Designing a minibinder against translation initiation factor IF-2 subunit alpha

The target was translation initiation factor IF-2 subunit alpha from Thermoprotei, possibly just one domain of it.

Target sequence: MVLRRKKIPDVGDLVVATVMKIFDYGAYVKLDEYKDLEAYLPWSEITTRHFKDIREVLRENQKIVAKVIRVDRKKSPPAIDISSKRVRPEEQRNKIIEWKRLQKAHNILELLAQKTGKSIEEIYNEVGWKLEDKYMEIMRGLEEIAMRGVEAALEAGIRKDLAEPLFEIVKKHVEIKKVSITGILSLKTASPDGINRIKEILSTIYQTAIEQLKNEGGKVSIYSVGAPRYRIELEGYEYKTLEKALSISLSKGQEKAMKLQVEFSFERK

Starting binder sequence: SDEEIIMFFVFNLEFLKNFAEVFEDPEDLFDDNMFDDFGFSDYFDEEEFKEIMEALKSGDIDEDEFEELLEEILERQ

Co-folded model of the target and the binder:
Amino acid sequence: MVLRRKKIPDVGDLVVATVMKIFDYGAYVKLDEYKDLEAYLPWSEITTRHFKDIREVLRENQKIVAKVIRVDRKKSPPAIDISSKRVRPEEQRNKIIEWKRLQKAHNILELLAQKTGKSIEEIYNEVGWKLEDKYMEIMRGLEEIAMRGVEAALEAGIRKDLAEPLFEIVKKHVEIKKVSITGILSLKTASPDGINRIKEILSTIYQTAIEQLKNEGGKVSIYSVGAPRYRIELEGYEYKTLEKALSISLSKGQEKAMKLQVEFSFERK
Amino acid sequence: SDEEIIMFFVFNLEFLKNFAEVFEDPEDLFDDNMFDDFGFSDYFDEEEFKEIMEALKSGDIDEDEFEELLEEILERQ
């Protein structure tokens, strides 16, 4: 069972819930991400579709994705209402992805708990939530460790006696999917010193891209594919980061090309 | 009853389409216990659910087509 640091969800949060009891006018659910918390799913909040019997659309022990619409913190335990009807398809998809990643991270942390003889609660405190603090998501932190080794764990403040066995588990169990973007630069000039001008522009692009990707462990490659064409490849782990790096690098390269009177164009592949 | 199962799954068609998109490889669903977590094992075995997931991945199946698929699968049980 995954553990969350936050003990009570906020209004607007998406949650995974298990249907516990169905009544004529709604259902009680367990919030799977929040220990011992229950919530209420009113009839009117289940779906926009018409139905005669709530059991046409809900079953006991079913997991659902729902949005928190009310939290009354003045009660003990807090009164929480949810809605499955208000979950947009894109939000539902993103929550399923998040939950899959939480389950995967939890399984890795369980392996670490077994290997070190520590409780899962201690491993969340000493590892999981430190990764969340540093890398925004536990699974993202585990991926950083797979990519950069023990140093990524130490940077999150994880003790060396946990960081080393964590890396060994991560190496075996976390598959890192690299992503890349590719494009073709066209750099043309009739100038007698055109080769030197082109080298200067390419160096500017390369150095800018390396600087943009240094904290992500990204790679940059630029090579000729036959004058006047040069291939640029950025490799990393997130398309958004690579696209930003490419955009900034092309902007800097274009400025340099204008100053050196070199014709500049770019085609994304 | 078979009809109640079919109605329940048809009401949840959009959820199931999203679920199928997230699990491009059905083995990820079974390896990660997601099949059991969402309660699908109560109604269909793994091979039956793989058939359902493959049909949903096109994204084009409508409620009538989905109902027919479920009828065929349940008849084979």

All structures and outcomes here were computed predictions, and none was measured experimentally.

1. F8Y was expected to strengthen the complex. In the binder's first helix, either ring lay against target V57, L58, R59 and Q62. Target R59 gained a hydrogen bond from binder Y43 and lost one from the backbone of binder E4. The added hydroxyl may have suited this partly polar patch while preserving the ring's packing. F8Y became the working design.

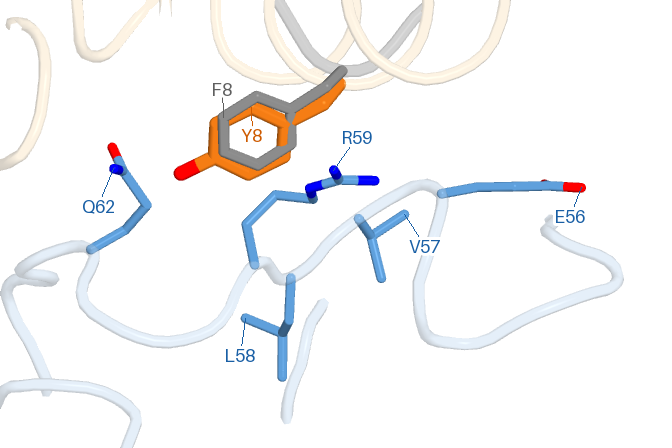
F8Y beside target E56, V57, L58, R59 and Q62, with the old side chain gray, the new one orange and target residues blue. These views use one predicted model apiece and draw its polar contacts as dashes; only those that persist from model to model count as bonds in the text.

2. The binder bearing F11H/V22Y was predicted to engage the target far less tightly than the working design. Binder F11 had rested on target T47, R49 and V57, and binder V22 on the target's helical I96 and I97. The variant could not be placed reliably, so lost hydrophobic packing or crowding by tyrosine remained guesses.

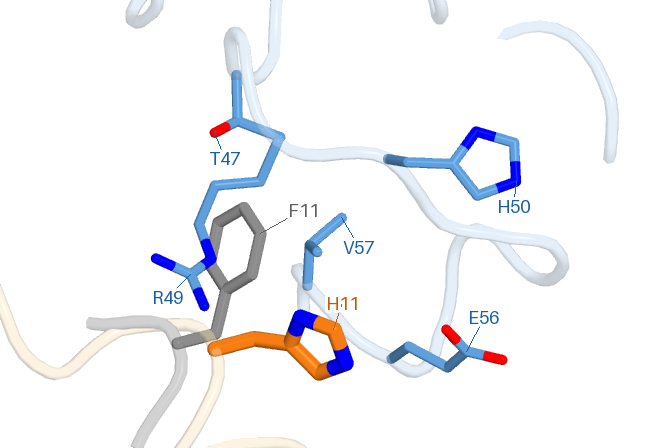
F11H near target T47, R49, H50, E56 and V57.

3. For V22Y/D37Q, predicted binding deteriorated sharply, and no dependable binding geometry emerged. D37, in the binder's third helix, had formed a salt bridge with target K63, which neutral glutamine could not reproduce. V22Y recurred from the previous step, making it a suspect, but it was never tested alone.

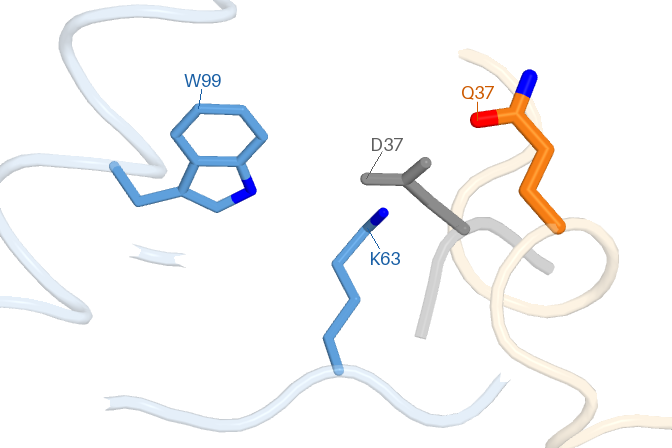
D37Q overlaid on the earlier design's pose, with target K63 and W99.

4. The M7E/Y8F/N18F variant bound much worse in the prediction. Binder M7 had leaned on target E56, whereas glutamate hardly reached it, perhaps through charge repulsion. Binder F8 retained target R59 and Q62 but lost V57 and L58. Binder N18 had hydrogen-bonded to target Q92 and the P89 backbone, while phenylalanine merely rested against Q92. Any of these losses could have contributed.

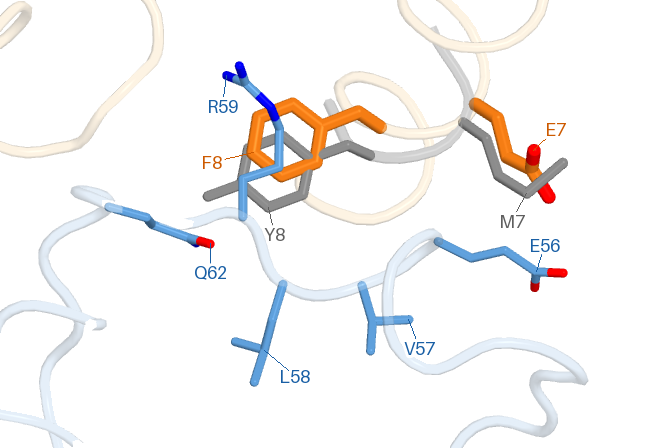
Y8F and M7E beside target E56, V57, L58, R59 and Q62.

5. For M7A/Y8F/F11N, the computed binding verdict was unfavorable. Binder A7 only grazed target E56, and Y8F kept its packing partners but undid step 1. Binder N11 stayed against target V57 and formed hydrogen bonds to target R49 and the E56 backbone. Whatever those bonds offered, the combination was discarded.

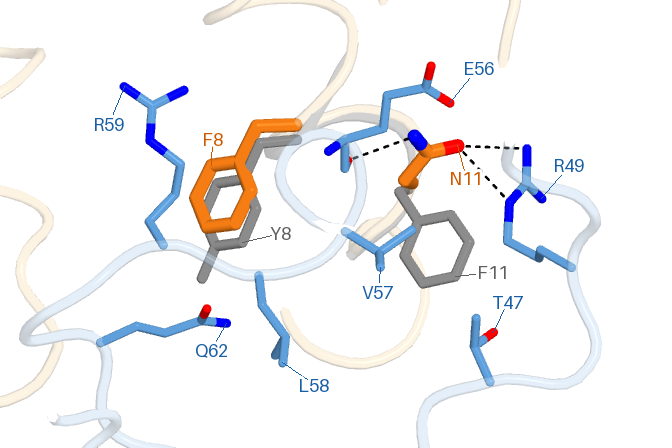
Y8F and F11N with target T47, R49, E56 to R59, and Q62.

6. M34W was expected to weaken the complex greatly. In the binder's third helix, methionine had touched target W99 and Q103, and tryptophan added target K100. Elsewhere, however, binder Y8 lost target V57 and L58, and target R59 switched its hydrogen bond from binder Y43 back to binder E4. The bulky indole may have gained local contact by unseating the first helix.

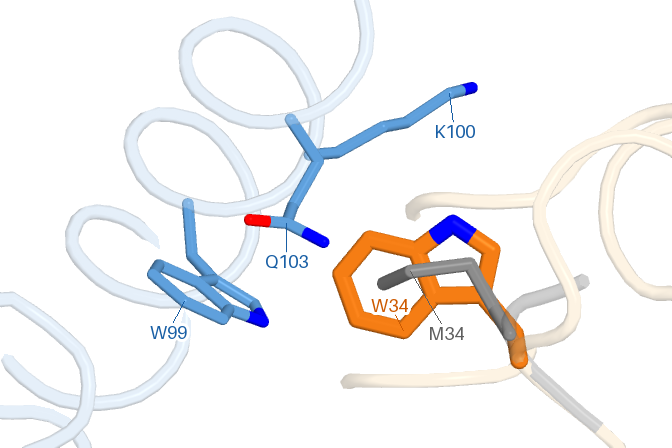
M34W against target W99, K100 and Q103.

7. With N18Q, the binder was modelled as holding the target far less tightly than the working design. Asparagine had hydrogen-bonded to target Q92 and the P89 backbone while lying against target R93. Glutamine kept only the Q92 bond. Both side chains end in an amide, so this isolated edit suggested that reach mattered: an extra methylene apparently put the same chemistry in a poorer position.

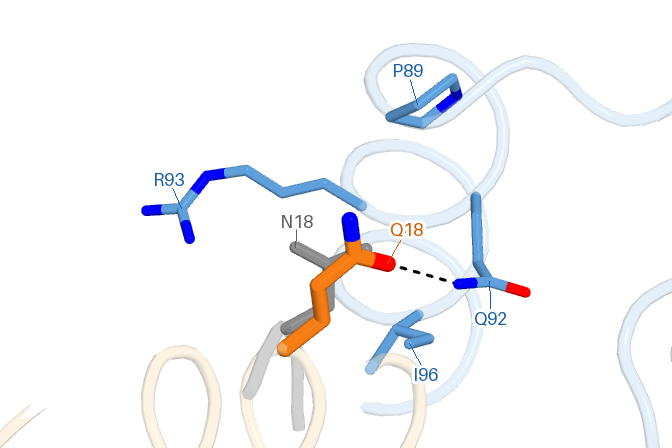
N18Q among target P89, Q92, R93 and I96.

8. For Y8N/N12G/E14D, computed binding fell steeply. Binder N8 held none of tyrosine's contacts, G12 lost a glancing touch on target V57, and binder D14 remained marginal near target P89 and Q92. The binder shifted, its D37 gaining a backbone-to-backbone hydrogen bond with target K63 while its M7 and F11 lost packing. Removing a ring and introducing flexible glycine plausibly loosened the first helix.

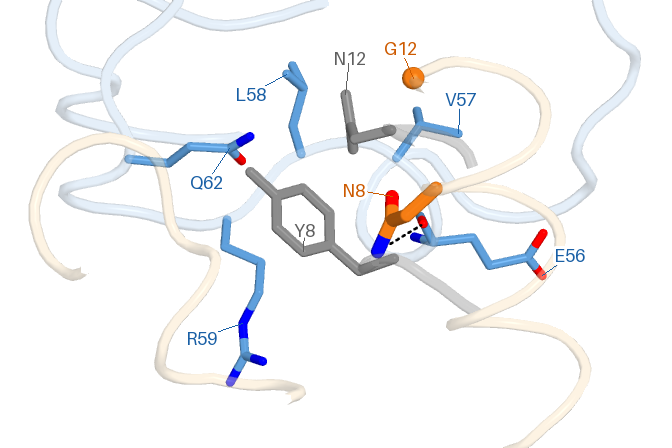
Y8N and N12G near target E56, V57, L58, R59 and Q62.

9. The F11N/D28E variant was predicted to bind better. Binder N11 exchanged ring packing on target T47 and R49 for hydrogen bonds to R49 and the target's E56 backbone. It stayed against target V57, whose backbone gained a hydrogen bond with binder N12. In the binder's second helix, the longer E28 kept the salt bridge to target K100 and also reached K104. Both edits looked chemically useful, but neither was isolated, and F11N had been part of a loss in step 5. Both joined F8Y in the working design.

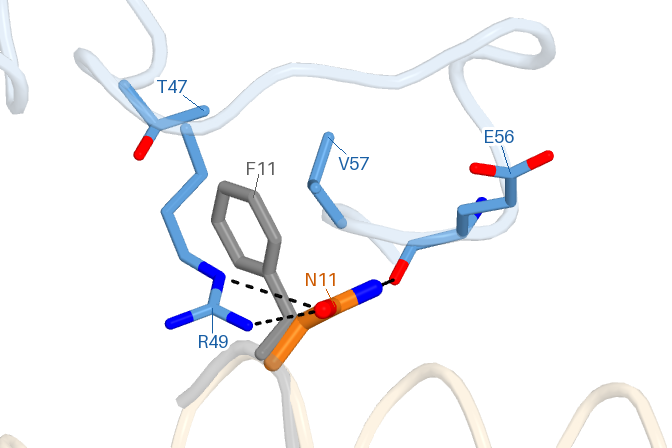
F11N beside target T47, R49, E56 and V57.

10. For A20V/F40Y/Q77R, the predicted effect on binding was favorable. Binder positions 20 and 77 made no lasting target contact before or after, and loop position 40 only brushed target Q62 with either ring. Packing appeared elsewhere: binder F15 on target V65, binder F19 on target I96, and binder E28 on target K100. The edited residues' own contacts did not explain the gain, which may have been indirect. All three edits were carried forward.

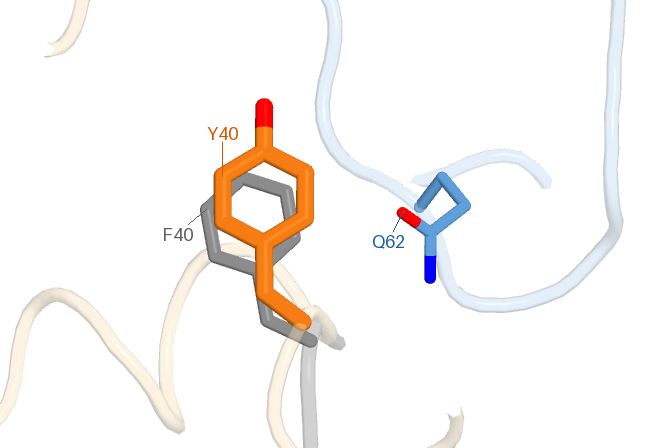
F40Y near target Q62.

11. Y8I/E14Y/G39K was expected to weaken the complex severely, and its placement on the target was uncertain. Binder Y8 had covered target V57, L58, R59 and Q62, while binder E14 had scarcely met target Q92. The backbone of binder G39 had hydrogen-bonded to target Q62, possibly using a loop shape that lysine adopts less readily.

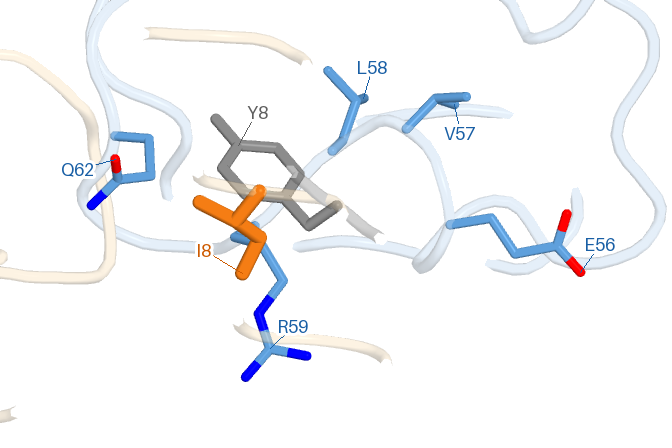
Y8I overlaid on the earlier design's pose, with target E56 to R59 and Q62.

12. The binder carrying N12Y/F23W was predicted to grip far less tightly than the working design. Binder N12 had bonded to the target's V57 backbone, and binder F23, in a loop, had lain against target K100. Both replacements were larger, but without a trustworthy model of the complex, crowding was only a possibility.

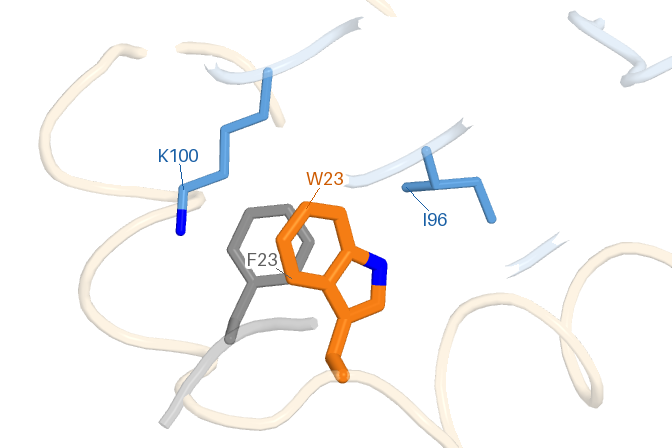
F23W overlaid on the earlier design's pose, with target I96 and K100.

13. For N11K/E14R/F38I, modelled binding deteriorated greatly, leaving no reliable arrangement to inspect. Lysine replaced a hydrogen-bonding partner of target R49 and might have repelled that arginine. E14R reversed a charge at the interface's edge, and F38I removed the ring that had rested on target K63 and W99. Their effects could not be separated.

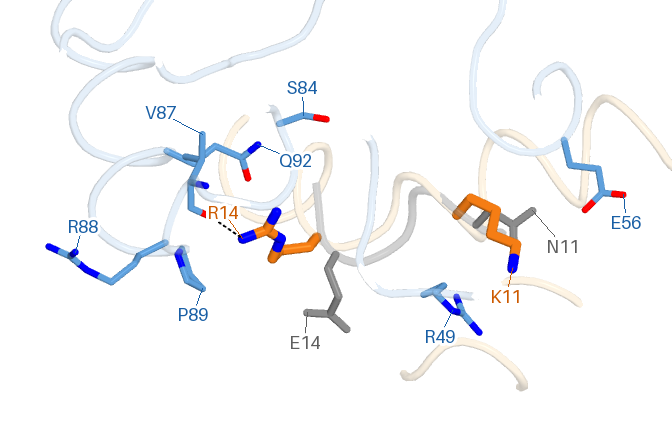
N11K and E14R with target R49, E56, S84, V87, R88, P89 and Q92.

14. The N11E/F15Q/F19L variant bound much worse by prediction. Binder E11 gained a salt bridge to target R49 and a hydrogen bond to target T47, but lost the bond to the target's E56 backbone. Binder Q15 kept target Q92 while losing V65 and I96, and binder L19 still met target I96. Binder Y8 and N12 both lost target V57. The new charge pair apparently could not offset the lost hydrophobic packing and backbone bonds.

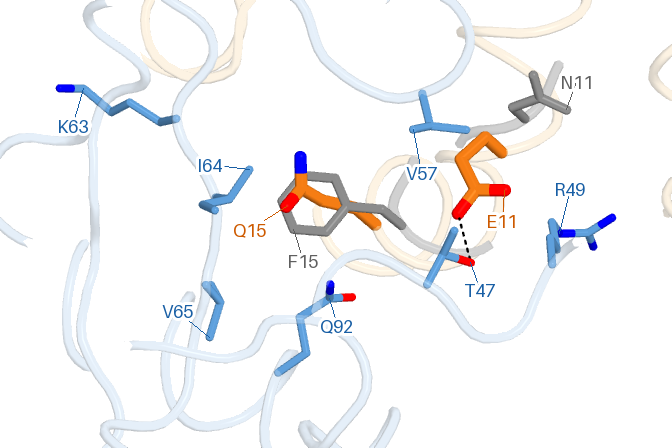
N11E and F15Q with target T47, R49, V57, K63, I64, V65 and Q92.

15. For D37L, the computed binding verdict was strongly unfavorable. Aspartate had packed and formed a salt bridge with target K63 and hydrogen-bonded to target W99. Leucine retained only the position's backbone hydrogen bond to K63. This isolated edit suggested that the site needed a carboxylate to pair with the lysine's charge and the indole's NH.

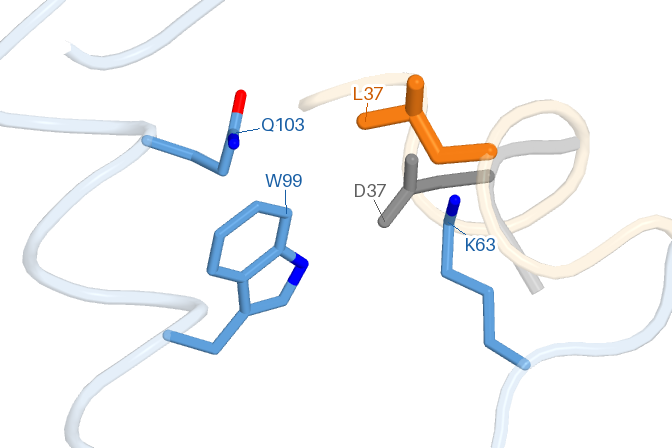
D37L beside target K63, W99 and Q103.

16. N12Q/N18K/F38Y was expected to leave the complex far weaker, and no convincing binding mode was found. Binder N12 had bonded to the target's V57 backbone, and binder N18 to target Q92 and R93. Longer side chains may have overshot these partners, with lysine also bringing positive charge toward R93. F38Y added a hydroxyl to the ring beside target K63 and W99, with unknown effect.

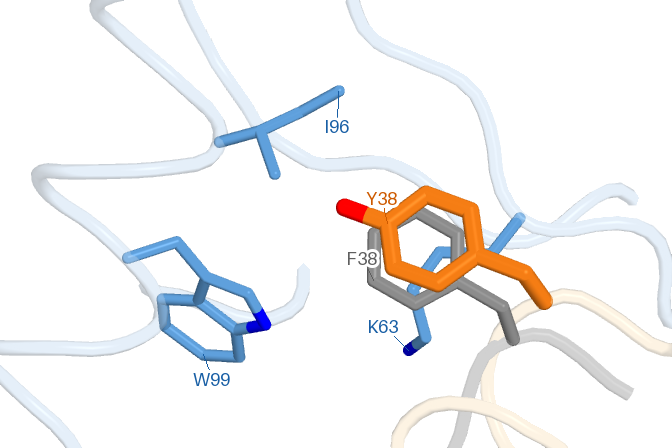
F38Y near target K63, I96 and W99.

The best design came from step 10 and carried F8Y/F11N/A20V/D28E/F40Y/Q77R. It was predicted to bind far better than the starting binder, with a confidently modelled interface.

Final binder sequence: SDEEIIMYFVNNLEFLKNFVEVFEDPEELFDDNMFDDFGYSDYFDEEEFKEIMEALKSGDIDEDEFEELLEEILERR

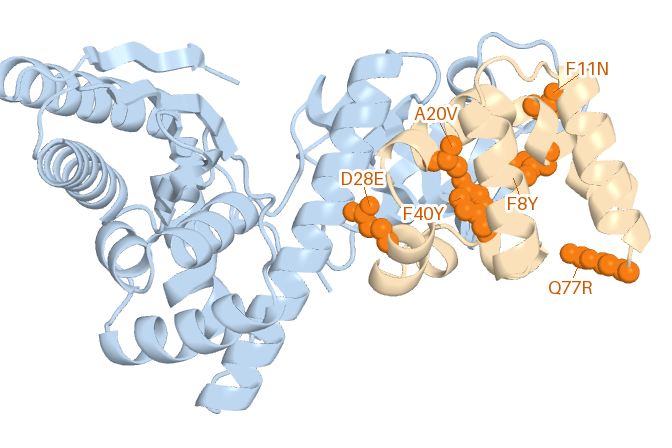
The whole final complex, with the target pale blue, the binder pale orange and side chains that differ from the start as orange spheres.

Along the binder's first helix, the predictions favored a mix of rings and short amides. Binder Y8 covered target V57 to R59 and Q62, binder N11 and N12 bonded to the nearby target backbone, and binder N18 fitted target Q92 and R93. The binder's hydrophobic F15, F19 and V22 together covered target V65, I96 and I97, while its M34 and F38 lay against target W99. Acidic side chains met the target's basic ones: binder D37 with target K63, binder E28 with target K100 and K104, binder D32 with target K104, and binder E63 with target R49.

The clearest things to avoid, each predicted from a single edit, were lengthening binder N18 to glutamine, enlarging M34 to tryptophan and replacing D37 with leucine. The predictions also disfavored variants that removed the rings at binder positions 8, 15 or 38, or put tyrosine at 22, although those edits always came with others.